# Design review of a minibinder against a DUF2147 protein

This site on the DUF2147 domain-containing protein from Paracoccaceae posed a mixed chemical problem: hydrophobic side chains on strands and loops had to be covered, while neighbouring charges and backbone groups still needed partners or water. Every structure and binding outcome here was computed, and none was measured.

Target sequence: MKLKTAVAALIAALTSAAAATADPTGLWKTEANDEGSYLVVDIGPCADRLCGVIVDARDKAGISRESYENLGRQIITDMAPDGANKWDDGEIWAPDEDKTYSASMELNGDVLEVEGCLLVFCRGQNWTRAE

Starting binder, 94 residues: NPDNISQMKPKEMYSIETILALTRQSLEKAKEEEDESVLEKVVIVLEDLLEPDPNGEFFYNQGEMTEEKREEAEELLEEAEEALEEVREKNRRQ

Modelled complex:
Amino acid sequence: MKLKTAVAALIAALTSAAAATADPTGLWKTEANDEGSYLVVDIGPCADRLCGVIVDARDKAGISRESYENLGRQIITDMAPDGANKWDDGEIWAPDEDKTYSASMELNGDVLEVEGCLLVFCRGQNWTRAE
Amino acid sequence: NPDNISQMKPKEMYSIETILALTRQSLEKAKEEEDESVLEKVVIVLEDLLEPDPNGEFFYNQGEMTEEKREEAEELLEEAEEALEEVREKNRRQ
Repeated sequence: MKLKTAVAALIAALTSAAAATADPTGLWKTEANDEGSYLVVDIGPCADRLCGVIVDARDKAGISRESYENLGRQIITDMAPDGANKWDDGEIWAPDEDKTYSASMELNGDVLEVEGCLLVFCRGQNWTRAE
Repeated sequence: NPDNISQMKPKEMYSIETILALTRQSLEKAKEEEDESVLEKVVIVLEDLLEPDPNGEFFYNQGEMTEEKREEAEELLEEAEEALEEVREKNRRQ
């Protein structure tokens, strides 16, 4: 009667290997500016790509501002998968400049490396989980 | 000012001389290929170099903006704007 249990355990171990894909969705804090203020961006699906929307603006103490004119604006647009932990071919809007850059992202642990380029001239930030 | 919250920092610093050389290279290729998108980006880079947004940050190492470098940037901008207008005109006809 005990031989049946051992066979089932081996089969279950083989089927669990397929799951690990980096997941960039959720709430992200941008890098703080010189005053310690930052945005919170909600990255989620938009069609078959990823988009990010500004859902909060916070001071250095982490307190939400009562008003922020760009709340609800889309900052990340149409990021396409480019490997297990990378996304490319999207756009990032820089609110302070009102300019749109070609964008890419790479997820390394709890850090999302975000990059925007005009020609070969690139800028970037490291975003961290808000929760 | 809420718009200064999400600044991106330059990944590399460039001299103005290097910015002009790399931008000229991109302009020459974009003119050959009639690449409207790259021509638009060339214009943006040169406008930023010549007249930085007073509410924005410089993302490049500016170094010294000499009269000679300013004149080169202005010449490249005129060339890029002319090329962009020509490519846009062709694209409207198609």

The binder's N-terminal loop lay along the target's Cys122 to Gln125 strand, and two helices met the target's Leu118 to Phe121 segment. Each step mutated the template, meaning the best design so far.

1. The Y14F+F59A variant was predicted to bind about as well as the starting design, which remained the template. Binder Phe14 kept the tyrosine's contact with target Phe121, suggesting that the hydroxyl was dispensable. In another binder loop, Ala59 gave up the packing against target Arg123 without evident net cost.

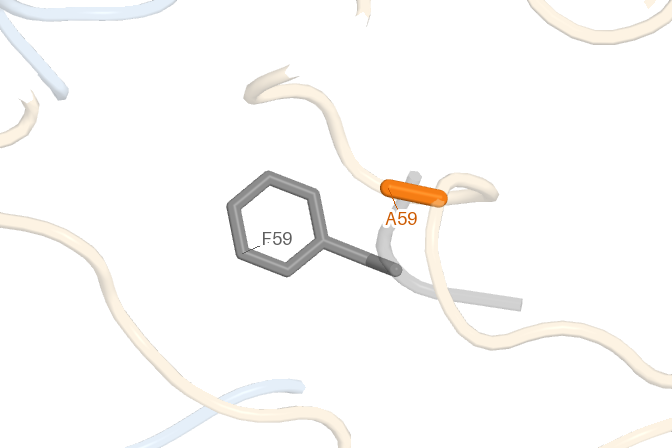
F59A, with the old binder overlaid on the new pose, the old side chain gray and the new orange; target residues, otherwise blue, are too distant to appear. These views use one predicted model apiece and draw its polar contacts as dashes; the text follows the consensus of the predictions, so the two can differ.

2. In the V42L+V45N variant, the predicted interaction was greatly weakened. On the binder's second helix, Leu42 still met target Leu119, but Asn45 traded packing against target Leu119 and Phe121 for contact with Leu118 and a hydrogen bond to its backbone. An amide probably suited this greasy patch poorly, although the larger leucine may have contributed.

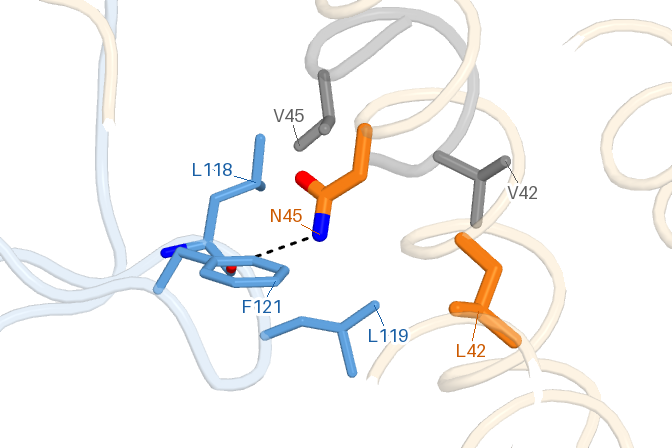
V42L+V45N with target Leu118, Leu119 and Phe121.

3. The outcome of M8D+V38Y was a less stable modelled complex. Binder Met8 had occupied a pocket lined by target Ile92, Tyr101 and the strand. Asp8 hydrogen-bonded to target Gln125 but lost Ile92 and Tyr101 and sat near the like-charged Glu31. That plausibly outweighed the new packing of second-helix Tyr38 against target Leu119.

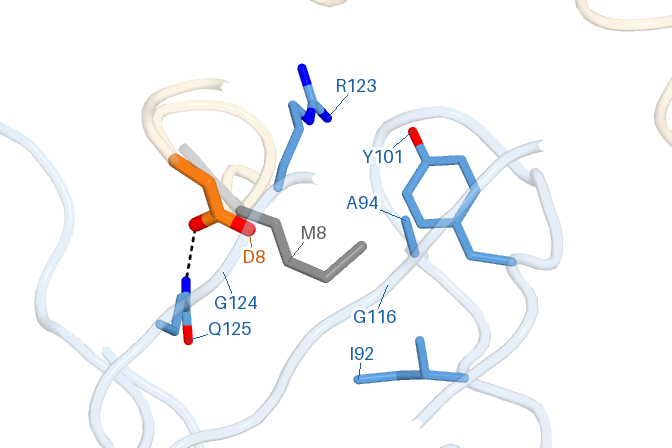
M8D with target Ile92, Tyr101, Arg123 and Gln125.

4. The M8F+S26Y variant was predicted to bind better and became the template. Binder Phe8 kept the pocket hydrophobic, touching target Ala94 in place of Tyr101. On the first helix, Tyr26 retained target Leu119, reached Val120 and hydrogen-bonded to its backbone. Either ring could have supplied the gain.

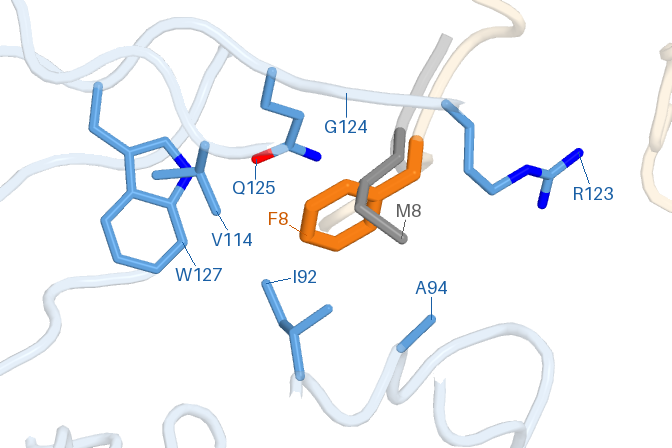
M8F with target Ile92, Ala94 and Arg123 to Gln125.

5. In the I19M+Q62E variant, the predicted interaction was preserved, and the template stood. First-helix Met19 replaced one hydrophobic contact with target Phe121 by another. Binder loop position 62 had no lasting target partner, whether neutral or charged.

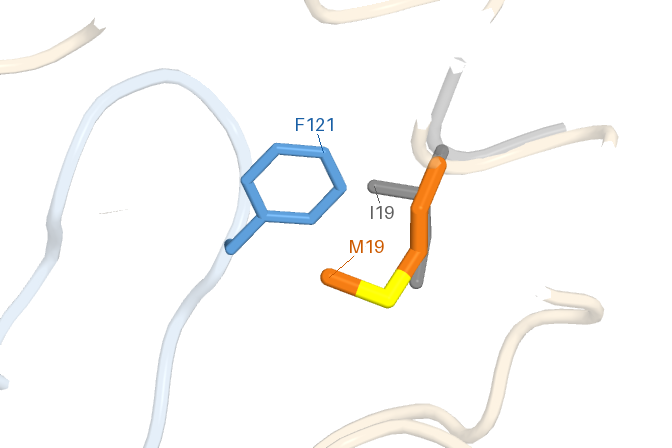
I19M with target Phe121.

6. F8Y destabilized the modelled complex. Binder Tyr8 kept most pocket contacts but lost target Ala94, and nearby binder Ile5 lost its backbone hydrogen bond to target Asp96. Since only a hydroxyl had been added, the pocket apparently accommodated the extra length or polarity poorly.

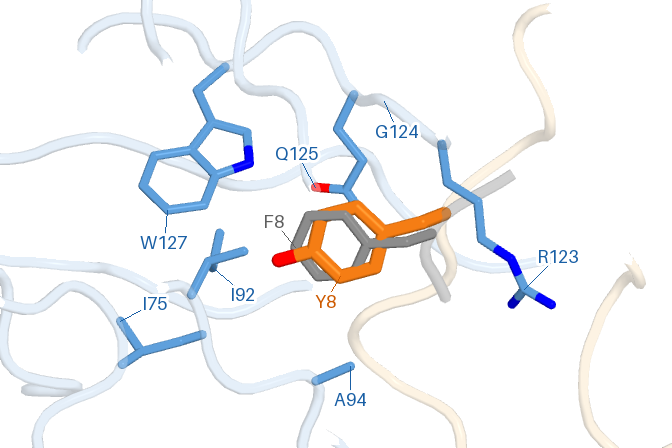
F8Y with target Ile92, Ala94 and Arg123 to Gln125.

7. The P2H+I5Q variant was predicted to bind worse. Binder position 2 only grazed target Arg65 in either form. Binder Ile5, however, had rested against target Ser37, Tyr38, Leu39 and Tyr68, and Gln5 surrendered that packing along with the backbone hydrogen bond to target Asp96. Losing this hydrophobic anchor was the likelier cause.

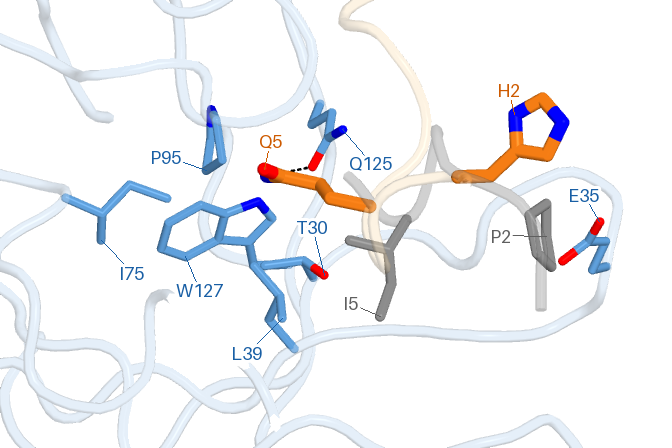
P2H+I5Q with target residues including Leu39, Ile75 and Pro95.

8. In the P10Y variant, the predicted interaction was weakened. Binder Tyr10 leaned against target Arg123, which the proline had only brushed, so the contacts did not explain the decline. Proline may have helped hold the loop in shape beside the target strand.

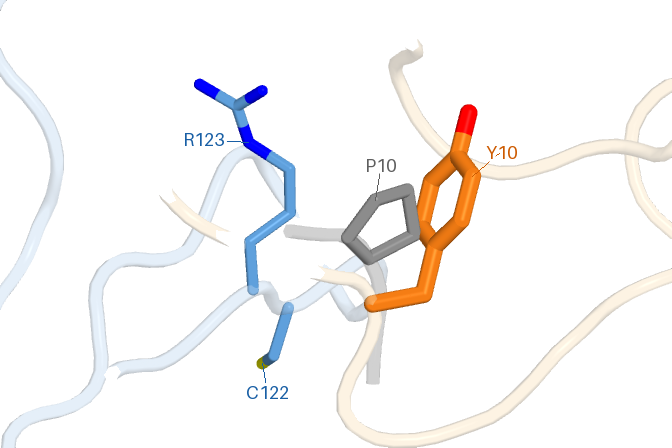
P10Y with target Cys122 and Arg123.

9. The outcome of G56V was a more stable modelled complex, and it became the template. Where the binder's loop glycine had lacked a partner, Val56 met target Glu97, while binder Phe59 gained packing against target Cys122 and Arg123. Valine probably added contact surface and restrained the loop.

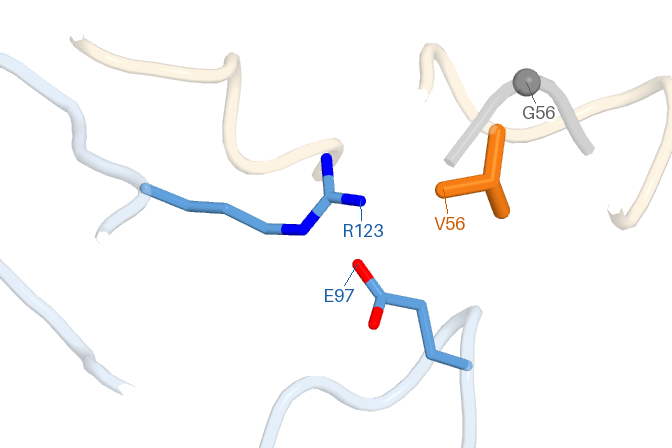
G56V with target Glu97 and Arg123.

10. The F8N+F59G variant was predicted to bind far worse. Binder Asn8 lost target Ile92, Ala94 and Arg123, Gly59 lost the packing against target Phe121 to Arg123, and the binder shifted. Removing both rings probably left too little nonpolar contact. Alanine at 59 had been tolerated in step 1, but Phe59 was less engaged then.

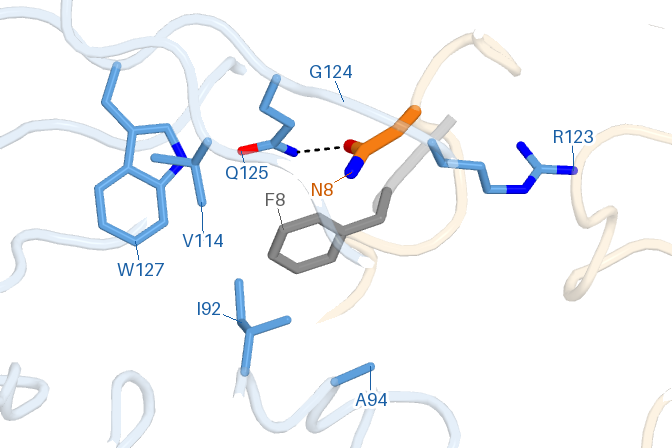
F8N with target Ile92, Ala94 and Arg123 to Gln125.

11. In the I19M+F58P variant, the predicted interaction was strengthened, and both mutations entered the template. Binder Met19 still met target Phe121, and position 58 still only skimmed target Arg123. Binder Ile44 regained target Lys99, while binder Tyr26 lost its hydrogen bond, leaving no clear explanation in the contacts. Given step 5, loop stiffening by proline was plausible, but neither mutation was tested alone.

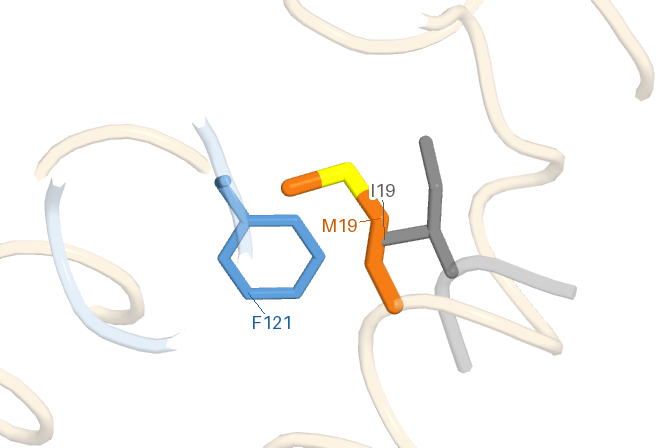
I19M with target Phe121.

12. K11L+E12D left the modelled complex about as stable, and the template was retained. Binder Leu11 lost the salt bridge to target Glu115 but kept its packing and the backbone pairing with target Cys122, which seemed to matter more than charge. Binder position 12 stayed peripheral.

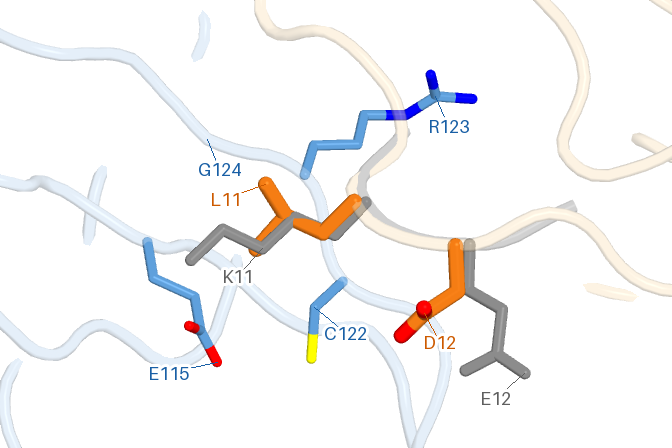
K11L+E12D with target Glu115 and Cys122 to Gly124.

13. The F8N+K11Q variant was predicted to bind worse. Binder Asn8 hydrogen-bonded along the target strand but abandoned target Ile92 and Ala94. Binder Gln11 replaced the salt bridge to target Glu115 with a hydrogen bond, and the pose moved. As step 12 had tolerated losing that charge, the vacated pocket was the likelier cause.

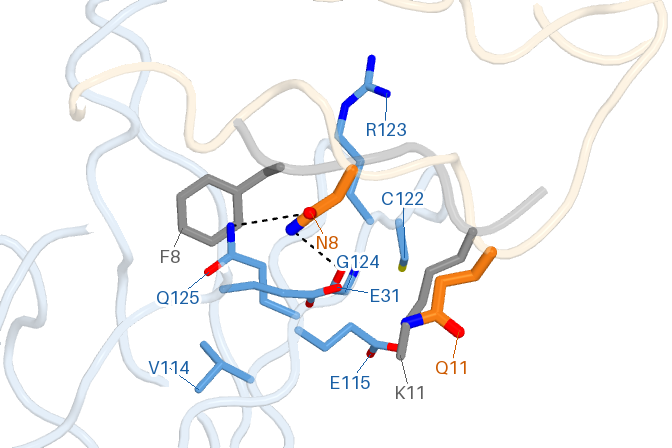
F8N+K11Q with target Glu115 and Cys122 to Gln125.

14. In the D3L+L22Y variant, the predicted interaction was weakened. Binder Leu3 exchanged a salt bridge with target Arg65 for packing against Leu39, and binder Ile5 slipped off target Ser37 and Tyr38. First-helix Tyr22 added target Val120 to its Phe121 contact. The aspartate may have positioned the N-terminal loop, although the two effects were not separated.

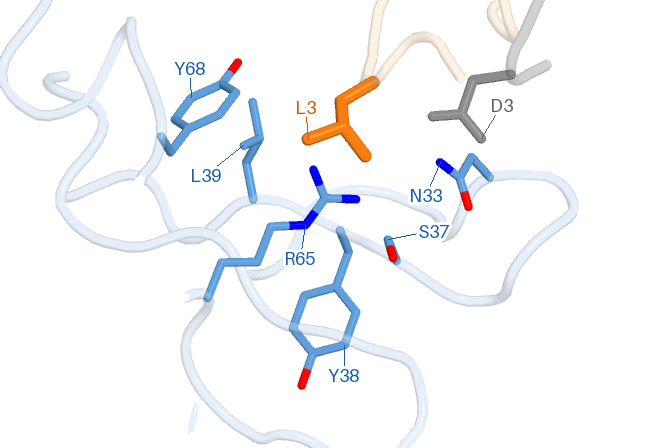
D3L, with the old binder overlaid on the new pose, beside target Ser37, Tyr38, Leu39 and Arg65.

15. The outcome of S6Y+T23L was essentially unchanged predicted stability, so the template stayed. Binder Tyr6 reached further, to target residues including Thr30, Pro95 and Trp127, but lost serine's hydrogen bond to target Gln125. First-helix Leu23 settled against target Phe121. Lost contacts between the second helix and target Leu118 and Leu119 may have offset these additions.

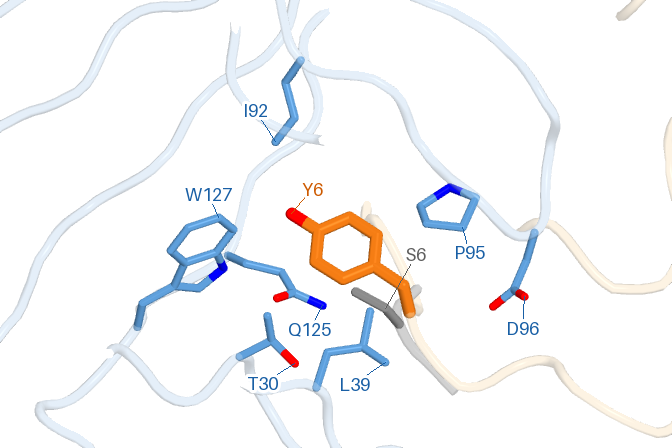
S6Y with target Thr30, Leu39, Pro95, Gln125 and Trp127.

16. The E57M variant was predicted to bind about the same and was not adopted. This binder loop residue hydrogen-bonded to target Arg123 through its backbone, which methionine could do as readily as glutamate.

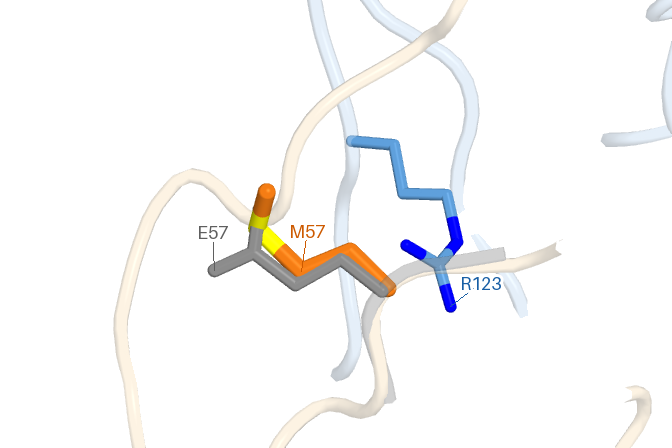
E57M with target Arg123.

The best design came from step 11 and carried M8F+I19M+S26Y+G56V+F58P. It was predicted to bind far better than the start, with a confidently modelled interface.

Final sequence: NPDNISQFKPKEMYSIETMLALTRQYLEKAKEEEDESVLEKVVIVLEDLLEPDPNVEPFYNQGEMTEEKREEAEELLEEAEEALEEVREKNRRQ

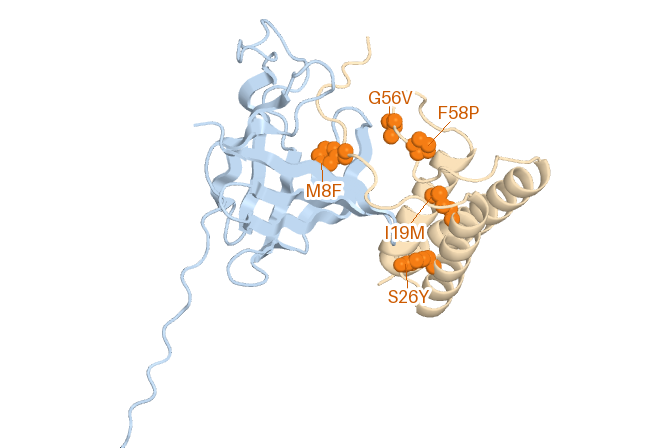
The final complex, with the target pale blue, the binder pale orange and side chains differing from the start as orange spheres.

The predictions favored an N-terminal binder loop with two hydrophobic anchors: Ile5 against target Tyr38 and Leu39, and Phe8 against target Ile92 and Ala94. The backbones of binder residues 9 and 11 paired with the target strand, with proline preferred between them, while binder Asp3 complemented target Arg65. Around the target's Leu118 to Phe121 segment, the favored design placed nonpolar or aromatic binder side chains at 14, 19, 22, 26, 42, 44 and 45. In the binder's later loop, valine was preferred to glycine at 56, alongside Pro58 and Phe59, whose individual contributions were less certain.

The predictions argued against polar replacements at binder positions 5, 8 and 45, although only F8Y was isolated among these. Extra hydrogen bonds or broader packing brought no predicted gain in variants that gave up those hydrophobic anchors.